# Mutational analysis of a minibinder against RecX

The target was the regulatory protein RecX from *Brevinema andersonii*, possibly a single domain of it. The site lay mainly on its helices and adjoining loops, and the binder was a helical protein of 65 residues. All structures were computed, and effects on binding were inferred from those models rather than measured.

Target sequence: MEKYTLEQLQNKILYFINYRIRSRQEVLVKLKQLAATEDQIHALMDQLVSHGLLDDERFIHFFINENLYVKKRSISYTKQVLKQKGFKEHLINDALLEFLEYNEFSELEQAVHALKQKYSTNSILESKKMLAFLGRRGFSYSVAFDAVKLYLRNDHNFE

Starting binder: MSKLSKEEKSEAFKIAMDLIEAFQYMEDYIKENGKSGDDKAKKKVNKKARKAILELLKALFKSDQ

This is the structural model for those sequences.
Amino acid sequence: MEKYTLEQLQNKILYFINYRIRSRQEVLVKLKQLAATEDQIHALMDQLVSHGLLDDERFIHFFINENLYVKKRSISYTKQVLKQKGFKEHLINDALLEFLEYNEFSELEQAVHALKQKYSTNSILESKKMLAFLGRRGFSYSVAFDAVKLYLRNDHNFE
Amino acid sequence: MSKLSKEEKSEAFKIAMDLIEAFQYMEDYIKENGKSGDDKAKKKVNKKARKAILELLKALFKSDQ
Repeated sequence: MEKYTLEQLQNKILYFINYRIRSRQEVLVKLKQLAATEDQIHALMDQLVSHGLLDDERFIHFFINENLYVKKRSISYTKQVLKQKGFKEHLINDALLEFLEYNEFSELEQAVHALKQKYSTNSILESKKMLAFLGRRGFSYSVAFDAVKLYLRNDHNFE
Repeated sequence: MSKLSKEEKSEAFKIAMDLIEAFQYMEDYIKENGKSGDDKAKKKVNKKARKAILELLKALFKSDQ
């Protein structure tokens, strides 16, 4: 006995995708949580792929742009999370190369921007907090140390 | 909704996904850089826009059946 009709599953998955962009695996996991049958999963996944609503290359490009451009995460962190999500390394690397081709990117500048985004003061007394924050964002110790030094020295704009 | 060609449906789905991406970027930007006061109004507008996108997606899916 099916818990949901195909139409009910479609509406639930459309809501799920509309809330945020999803990978194929994320939708598969959601359908299993909704107790969809194998036939229902196959039918709905095919529909979503054919309409372009599931596209893992699109997801990877979006995730990279979101993490590097908006969230000011490191390349290492971004790549690690994509690997943990199960994407093949060559797809991740291809998308990263494309991002870097169209965007000037420096790990040091990125770390400084993350500090500018997080902190309104540049007190030396907060340097341990700043290093820990950058570590959680995936910056290496040497990059984080240099970024904190630059942030504390500079009269920085809030851009 | 009147019958759309396969190409018109494909374009509509693409536009819907582009809008979903755009609103997700905007919500992420607000979360990472948010100023007080304006956030509630921006979230309400985004919620209305997302509801409209959802109804479009549902309609496009029904036209396939």

The site combined nonpolar RecX residues, including Leu14, Leu53 and Phe62, with charged ones such as Arg58 and Glu66. Each candidate was built from the baseline, the best design up to that point, and compared with it. All mutations were in the binder.

## 1. Positions 13, 20 and 21

Three first-helix residues were mutated: Phe13 to Lys, Ile20 to Val and Glu21 to Gln. Phe13 had rested on RecX His51 and Leu53, Ile20 on its Asn18, and Glu21 had formed a salt bridge with its Arg58. Predicted binding was greatly reduced. No reliable complex emerged, perhaps because an aromatic contact and a charge pair were removed together.

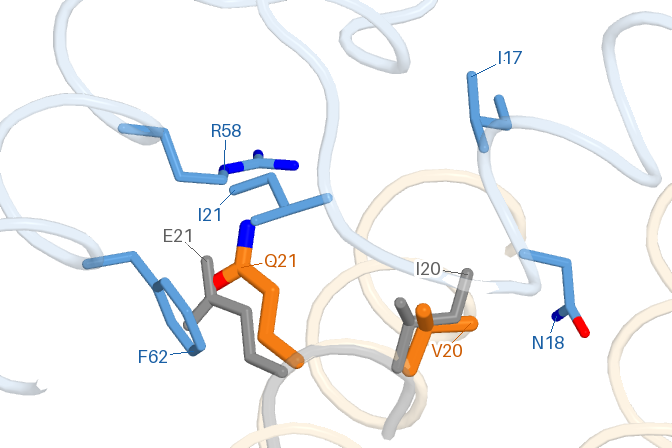
Glu21 to Gln and Ile20 to Val near RecX Asn18 and Arg58, with old side chains gray, new ones orange and target residues blue. In every panel, a dashed line is a polar contact in that particular model; the text counts only contacts that most of the models share.

## 2. Positions 18 and 29

Asp18 to Thr replaced another salt-bridge partner of RecX Arg58, and Tyr29 to Leu a residue grazing its Val70. Predicted binding was essentially unchanged. Thr18 hydrogen-bonded to the arginine and Leu29 packed against the valine, suggesting that this salt bridge was replaceable.

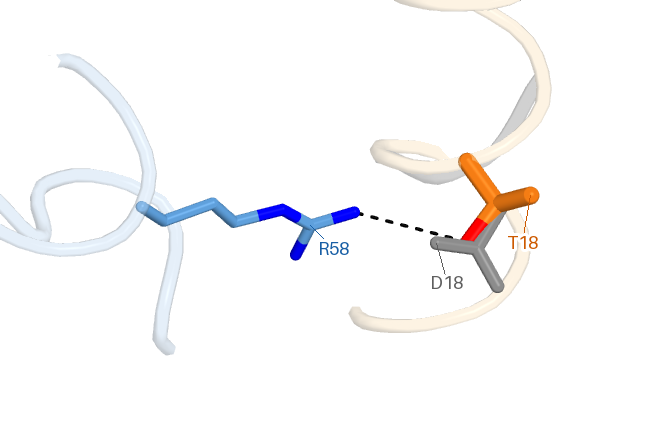
Asp18 to Thr beside RecX Arg58.

## 3. Positions 24, 25 and 53

The mutations were Gln24 to Pro, Tyr25 to Val and Ile53 to Leu. Gln24 had touched RecX Arg20 and Phe62 and hydrogen-bonded to its Ile21 backbone; Tyr25 had covered target Phe62, Asn65 and Glu66, while Ile53 was peripheral. The candidate scored level with the baseline. Both first-helix positions lost contacts, possibly offset by new packing from binder Ile20 and Asp28.

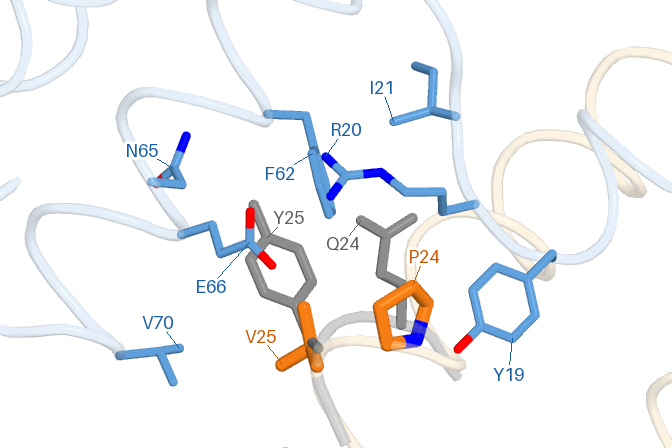
Gln24 to Pro and Tyr25 to Val near RecX Arg20, Ile21 and Phe62.

## 4. Positions 20, 28 and 58

Ile20 to Lys and Asp28 to Glu were combined with Lys58 to Asn, at positions facing RecX Asn18, Glu66 and Asn11, respectively. Predicted binding was much weaker. Glu28 preserved the like-charge pairing with target Glu66, Asn58 made only faint contact, and Lys20 brought charge against target Ile17. Any of these could have contributed.

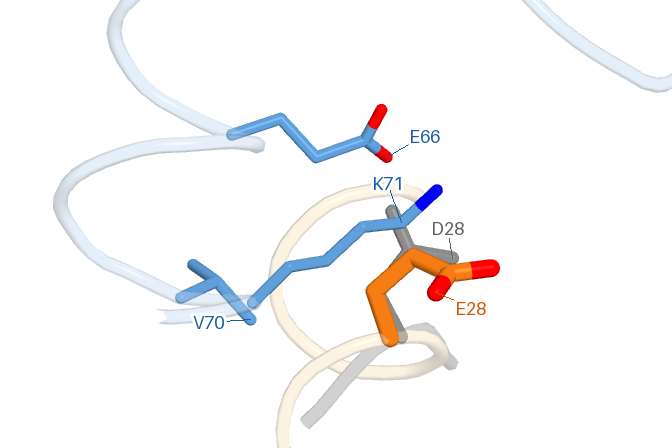
Asp28 to Glu near RecX Glu66 and Lys71.

## 5. Positions 57, 61 and 62

The second helix received Leu57 to Ala, Phe61 to Tyr and Lys62 to Arg. Leu57 had contacted RecX Leu14, Phe61 had occupied a patch including its Leu14, Leu48 and Leu53, and Lys62 had paired with its Glu7. By the model, binding became far less likely. Tyr61 hydrogen-bonded to target Gln47, but this apparently could not offset thinner leucine packing and the lost salt bridge.

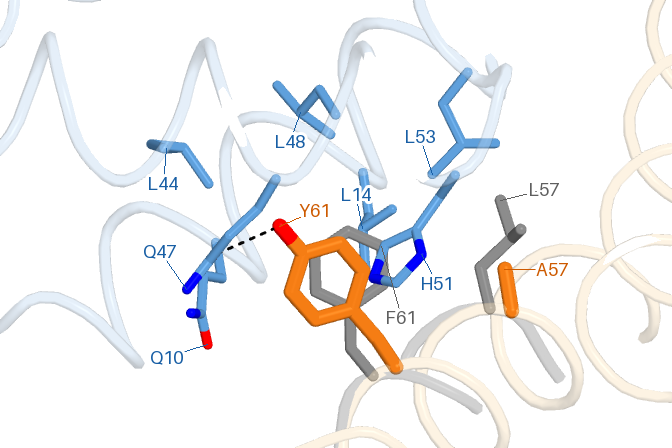
Phe61 to Tyr and Leu57 to Ala near RecX Leu14, Gln47 and Leu48.

## 6. Positions 14, 24 and 32

This candidate carried Lys14 to Ala, Gln24 to Arg and Glu32 to Asp. Lys14 had skimmed RecX Arg58, Gln24 had bonded to its Ile21 backbone, and Glu32 had paired with its Arg137. The score hardly moved. Arg24 bonded to the target Tyr19 backbone instead, while Asp32 lost the salt bridge, which therefore seemed dispensable.

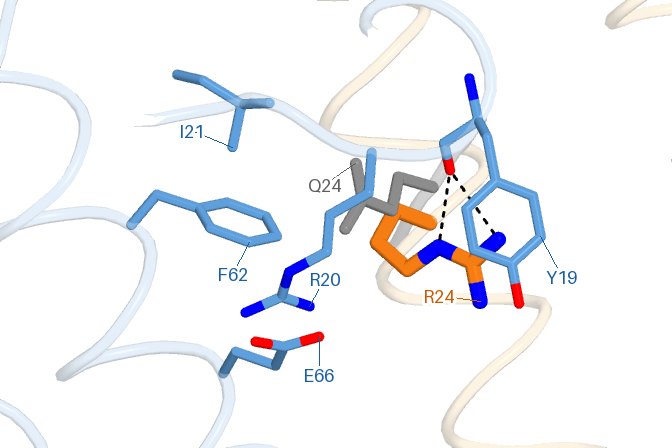
Gln24 to Arg near RecX Tyr19 and Phe62.

## 7. Positions 24, 33 and 61

Gln24 to Leu, Asn33 to Ser and Phe61 to Gly altered residues touching RecX Arg20, Gln117 and the leucine patch, respectively. Predicted binding was reduced. The binder adopted a different pose, with Leu24 against target Arg20 and Ile21 and Ser33 disengaged. Removing the large side chain at 61 plausibly loosened the second helix.

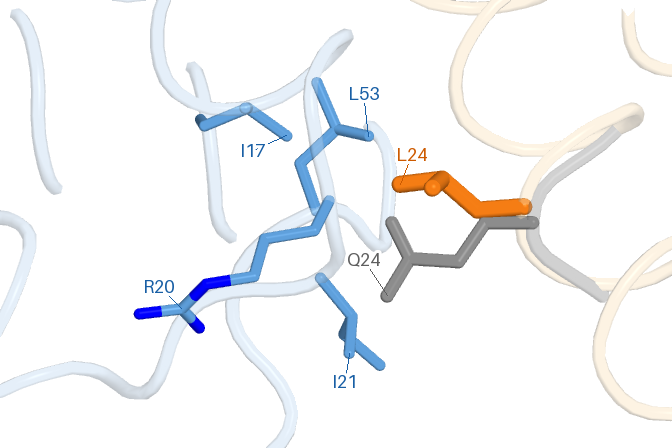
Gln24 to Leu near RecX Arg20 and Ile21, with the old binder overlaid on the new pose.

## 8. Positions 28 and 61

Asp28 to Ser removed an acid close to RecX Glu66, and Phe61 to Met replaced the ring on the leucine patch. Predicted binding improved, and both mutations entered the baseline. Ser28 hydrogen-bonded to the glutamate, while Met61 retained packing on target Gln10, Leu14 and Gln47. Relief of charge repulsion was a plausible cause, although neither mutation was tested alone.

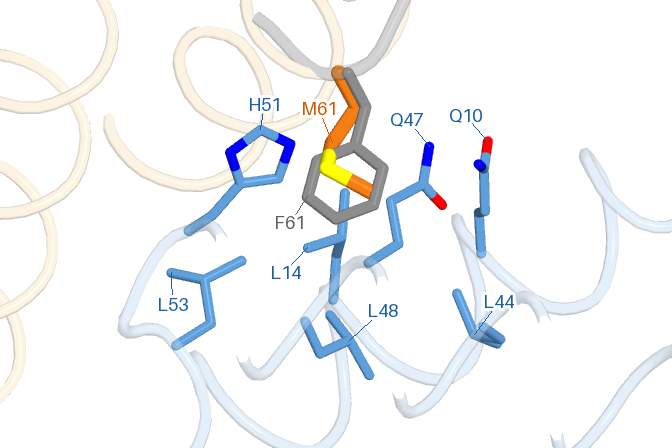
Phe61 to Met near RecX Gln10, Leu14 and Gln47.

## 9. Positions 35, 50 and 54

Lys35 to Arg, Arg50 to Tyr and Leu54 to Glu came next. Lys35 had bonded to the backbone of RecX Gln117 and Lys118, Arg50 to that of its Asn18 and Tyr19, and Leu54 had packed on its Leu14, Tyr15 and Asn18. The candidate scored far below the baseline. The side-chain hydrogen bonds disappeared, and charged Glu54 scarcely engaged a surface that probably preferred a hydrophobic partner.

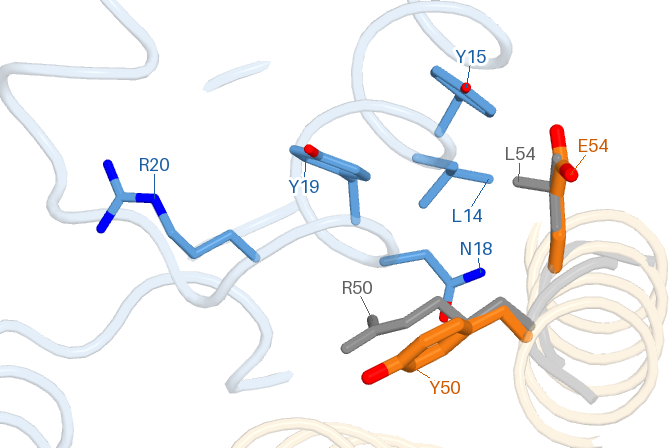
Arg50 to Tyr and Leu54 to Glu near RecX Leu14, Tyr15 and Asn18.

## 10. Positions 13, 50 and 61

Phe13 to His, Arg50 to Asp and Met61 to Gln affected contacts with RecX Leu53, Asn18 and Leu14, respectively. The model rated binding much less likely. It placed the binder without confidence, perhaps because two hydrophobic contacts became polar and aspartate could not donate arginine's hydrogen bonds.

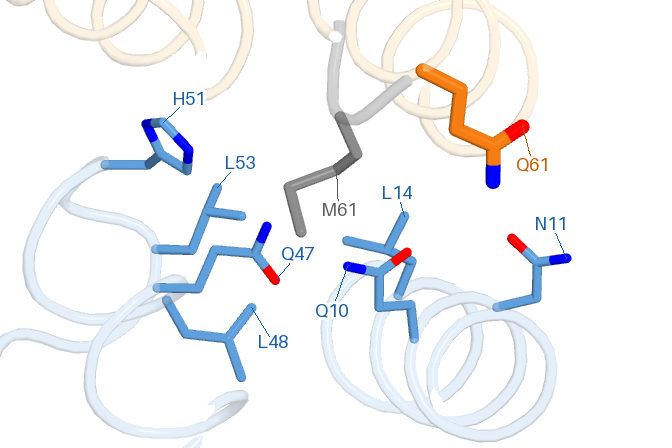
Met61 to Gln near RecX Gln10, Leu14 and Gln47, with the variant overlaid on the earlier pose.

## 11. Positions 24, 35 and 58

Gln24 to Leu accompanied Lys35 to Pro and Lys58 to Leu. The old residues had contacted RecX Ile21, Gln117 and Asn11, respectively. Predicted binding fell sharply. Both leucines packed against the target, but Pro35 made no lasting contact and binder Lys62 lost its salt bridge to target Glu7. These polar losses may have outweighed the packing.

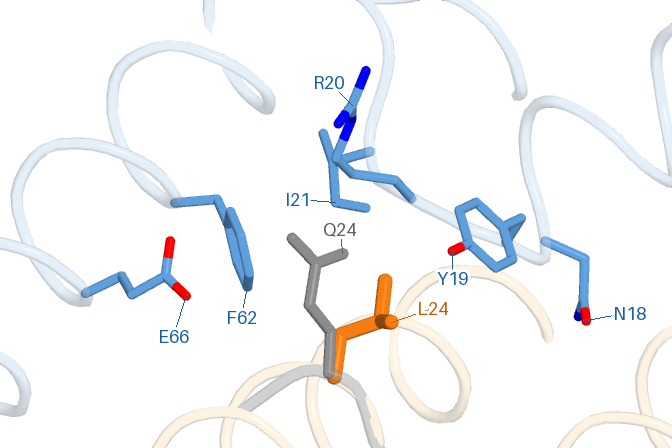
Gln24 to Leu near RecX Arg20, Ile21 and Phe62.

## 12. Positions 24, 25 and 33

Gln24 to Leu was joined by Tyr25 to Phe and Asn33 to Lys. The first two positions flanked RecX Phe62, while Asn33 brushed its Gln117. Predicted binding was about the same. Leu24 spread across target Tyr19, Arg20, Ile21 and Phe62, Phe25 kept most contacts, and Lys33 made none consistently. Leu24 was thus unlikely to explain the preceding decline alone.

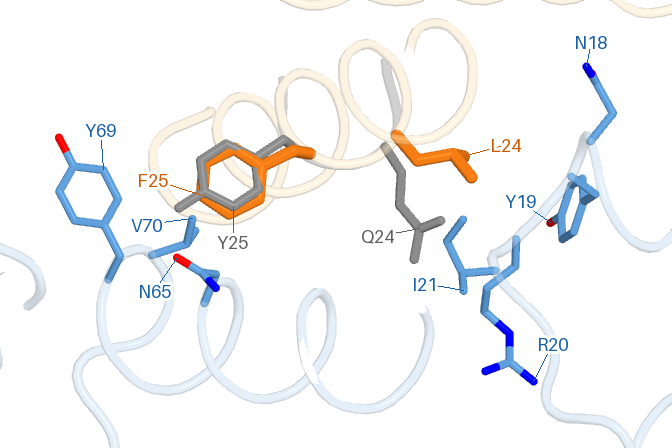
Tyr25 to Phe and Gln24 to Leu near RecX Ile21, Tyr69 and Val70.

## 13. Positions 13 and 24

Phe13 to Asn removed the ring against RecX His51 and Leu53, and Gln24 to Tyr replaced the donor to its Ile21 backbone. The candidate was inferior by the score. Asn13 bonded to the target His51 backbone, and Tyr24 bonded to target Glu66, which binder Ser28 released. The new bonds apparently did not repay these losses.

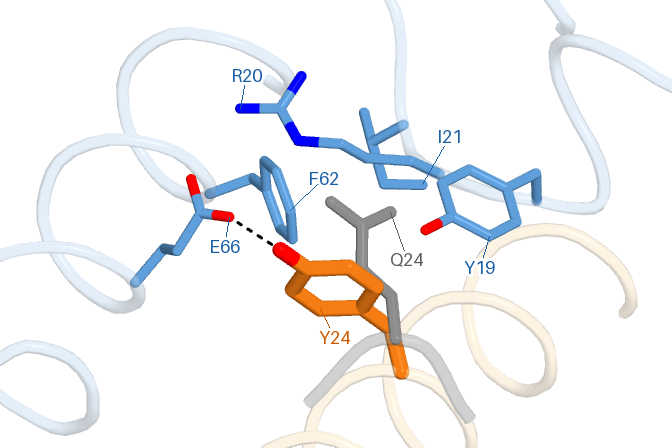
Gln24 to Tyr near RecX Phe62 and Glu66.

## 14. Positions 21, 35 and 61

Glu21 to Lys, Lys35 to Arg and Met61 to Pro changed the partners of RecX Arg58, Gln117 and Leu14, respectively. Predicted binding was far weaker. The pose shifted, moving Lys21 to target His51 and Gly52 and leaving the other two positions largely detached. Repulsion from the target arginine and a helix-disrupting proline were both plausible causes.

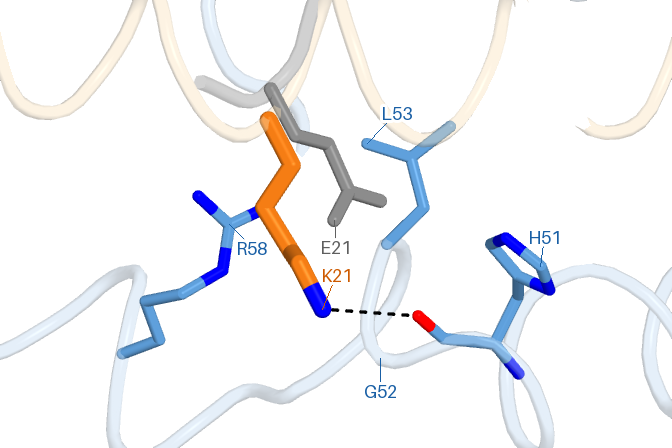
Glu21 to Lys near RecX His51, Gly52 and Arg58, with the old binder overlaid on the new pose.

## 15. Positions 32, 57 and 62

The mutations were Glu32 to Arg, Leu57 to Trp and Lys62 to Val, at residues touching RecX Arg137, Leu14 and Glu7, respectively. The candidate scored below the baseline. Trp57 packed more widely, but Arg32 approached the like-charged target Lys72, and salt bridges vanished at binder positions 18, 32 and 62. Electrostatic costs may have dominated.

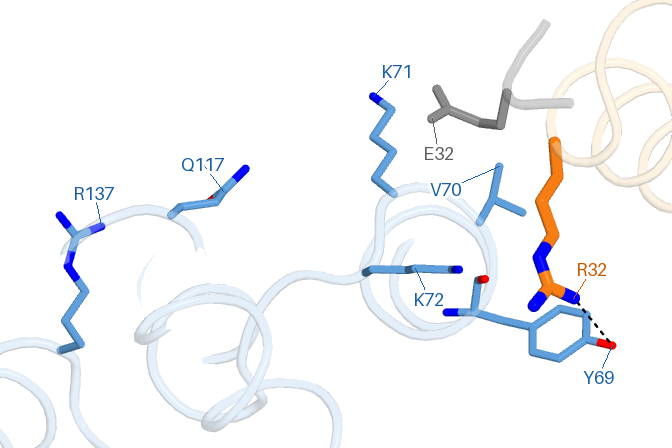
Glu32 to Arg near RecX Tyr69, Lys72 and Arg137.

## 16. Positions 11, 32 and 41

Glu11 to Gln and Ala41 to Arg, both away from the interface, accompanied Glu32 to Tyr. Glu32 had touched RecX Val70 and Lys71 and paired with its Arg137. Predicted binding was stronger, and all three were retained. Tyr32 kept the packing and bonded through its backbone to target Gln117, while binder Tyr29 settled against target Val70. Aromatic coverage may have helped, though the noncontacting mutations could also have contributed.

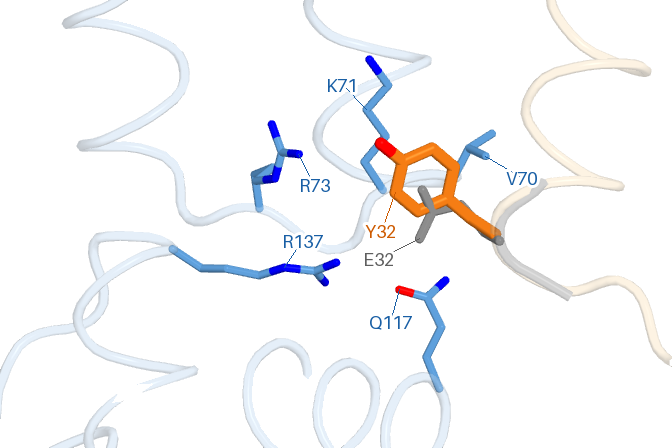
Glu32 to Tyr near RecX Val70, Lys71 and Gln117.

## 17. Positions 25 and 56

Tyr25 to Phe, against RecX Phe62 and Val70, was paired with Leu56 to Ile, which lacked a stable target contact. Predicted binding was effectively unchanged. Phe25 additionally reached target Asn65 and Tyr69, and the tyrosine hydroxyl appeared unnecessary.

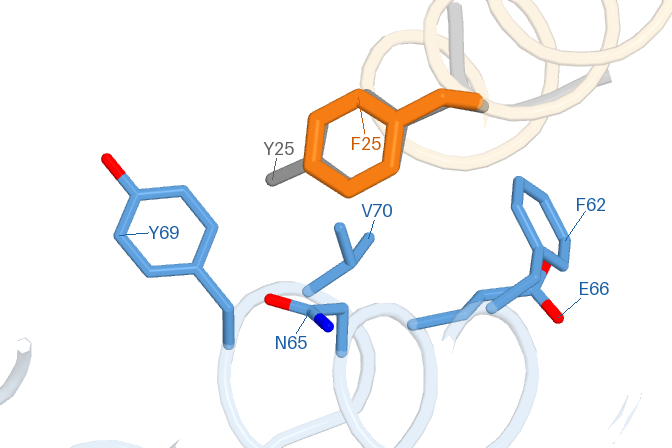
Tyr25 to Phe near RecX Phe62, Asn65, Tyr69 and Val70.

## 18. Positions 25 and 57

Tyr25 to Phe, again facing RecX Phe62, was combined with Leu57 to Ile, facing its Leu14. The score matched the baseline closely. Phe25 made the same wider contacts and Ile57 also reached target Leu53, suggesting that conservative hydrophobic exchanges were tolerated.

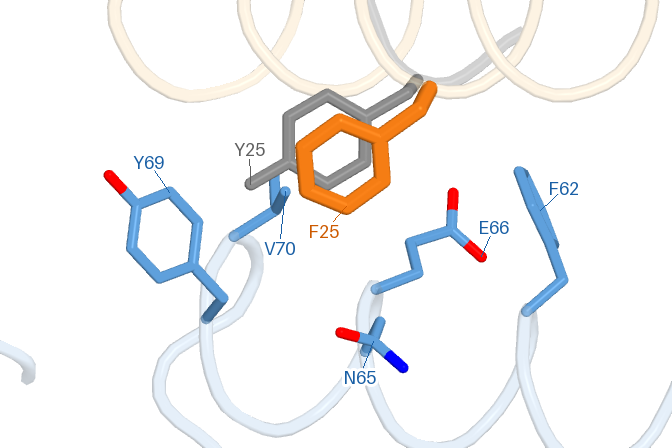
Tyr25 to Phe near RecX Phe62, Tyr69 and Val70.

## 19. Positions 15, 24 and 25

Ile15 to Glu, outside the interface, was combined with Gln24 to Leu and Tyr25 to Phe, whose old side chains both touched RecX Phe62. The candidate was superior by the score and became the baseline. Leu24 and Phe25 covered target Tyr19 to Ile21, Phe62, Asn65, Tyr69 and Val70, and binder Tyr29 reached target Tyr69. The same pair had brought no gain in candidate 12, so the benefit may have depended on Glu15, the newer baseline or keeping Asn33.

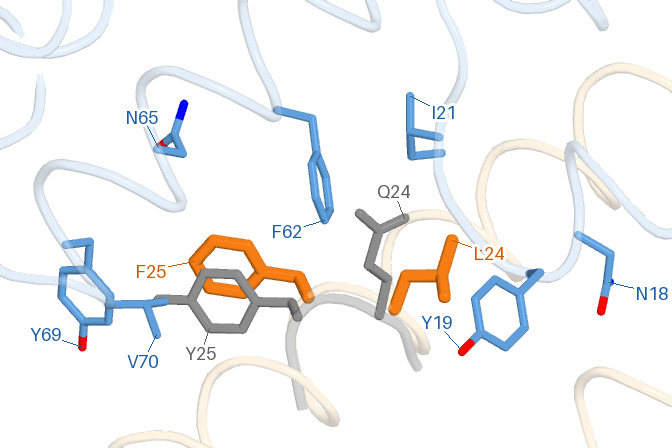
Gln24 to Leu and Tyr25 to Phe near RecX Ile21, Phe62 and Tyr69.

## The resulting design and its interface

Candidate 19 was the best overall, carrying forward the mutations of candidates 8 and 16. It scored far above the starting design, and its interface was predicted with confidence.

Final binder: MSKLSKEEKSQAFKEAMDLIEAFLFMESYIKYNGKSGDDKRKKKVNKKARKAILELLKALMKSDQ

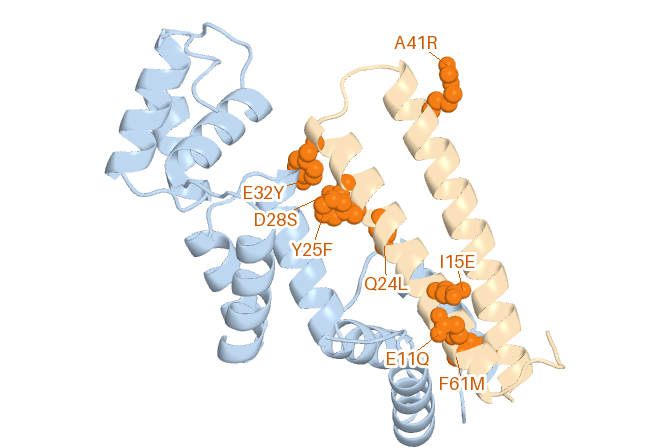
The final complex, with RecX pale blue, the binder pale orange and side chains differing from the start shown as orange spheres.

Because mutations came in groups, individual preferences remained inferences. On the first helix, the predictions favored Phe13 against RecX His51 and Leu53, Ile20 against its Asn18, acidic Glu21 opposite its Arg58, and small, neutral Ser28 beside its Glu66. The best design covered the surface around target Phe62, Tyr69 and Val70 with Leu24 and aromatic residues at 25, 29 and 32, although these positions tolerated alternatives.

On the second helix, they favored Arg50 donating hydrogen bonds to RecX Asn18, and hydrophobic residues at 54, 57 and 61 around its Leu14. They argued against polar replacements at 13, 54 and 61, glycine or proline at 61, and like charges facing target Arg58, Glu66 or Lys72. Every candidate that replaced binder Lys35, Lys58 or Lys62 also scored lower, so the predictions favored retaining these lysines.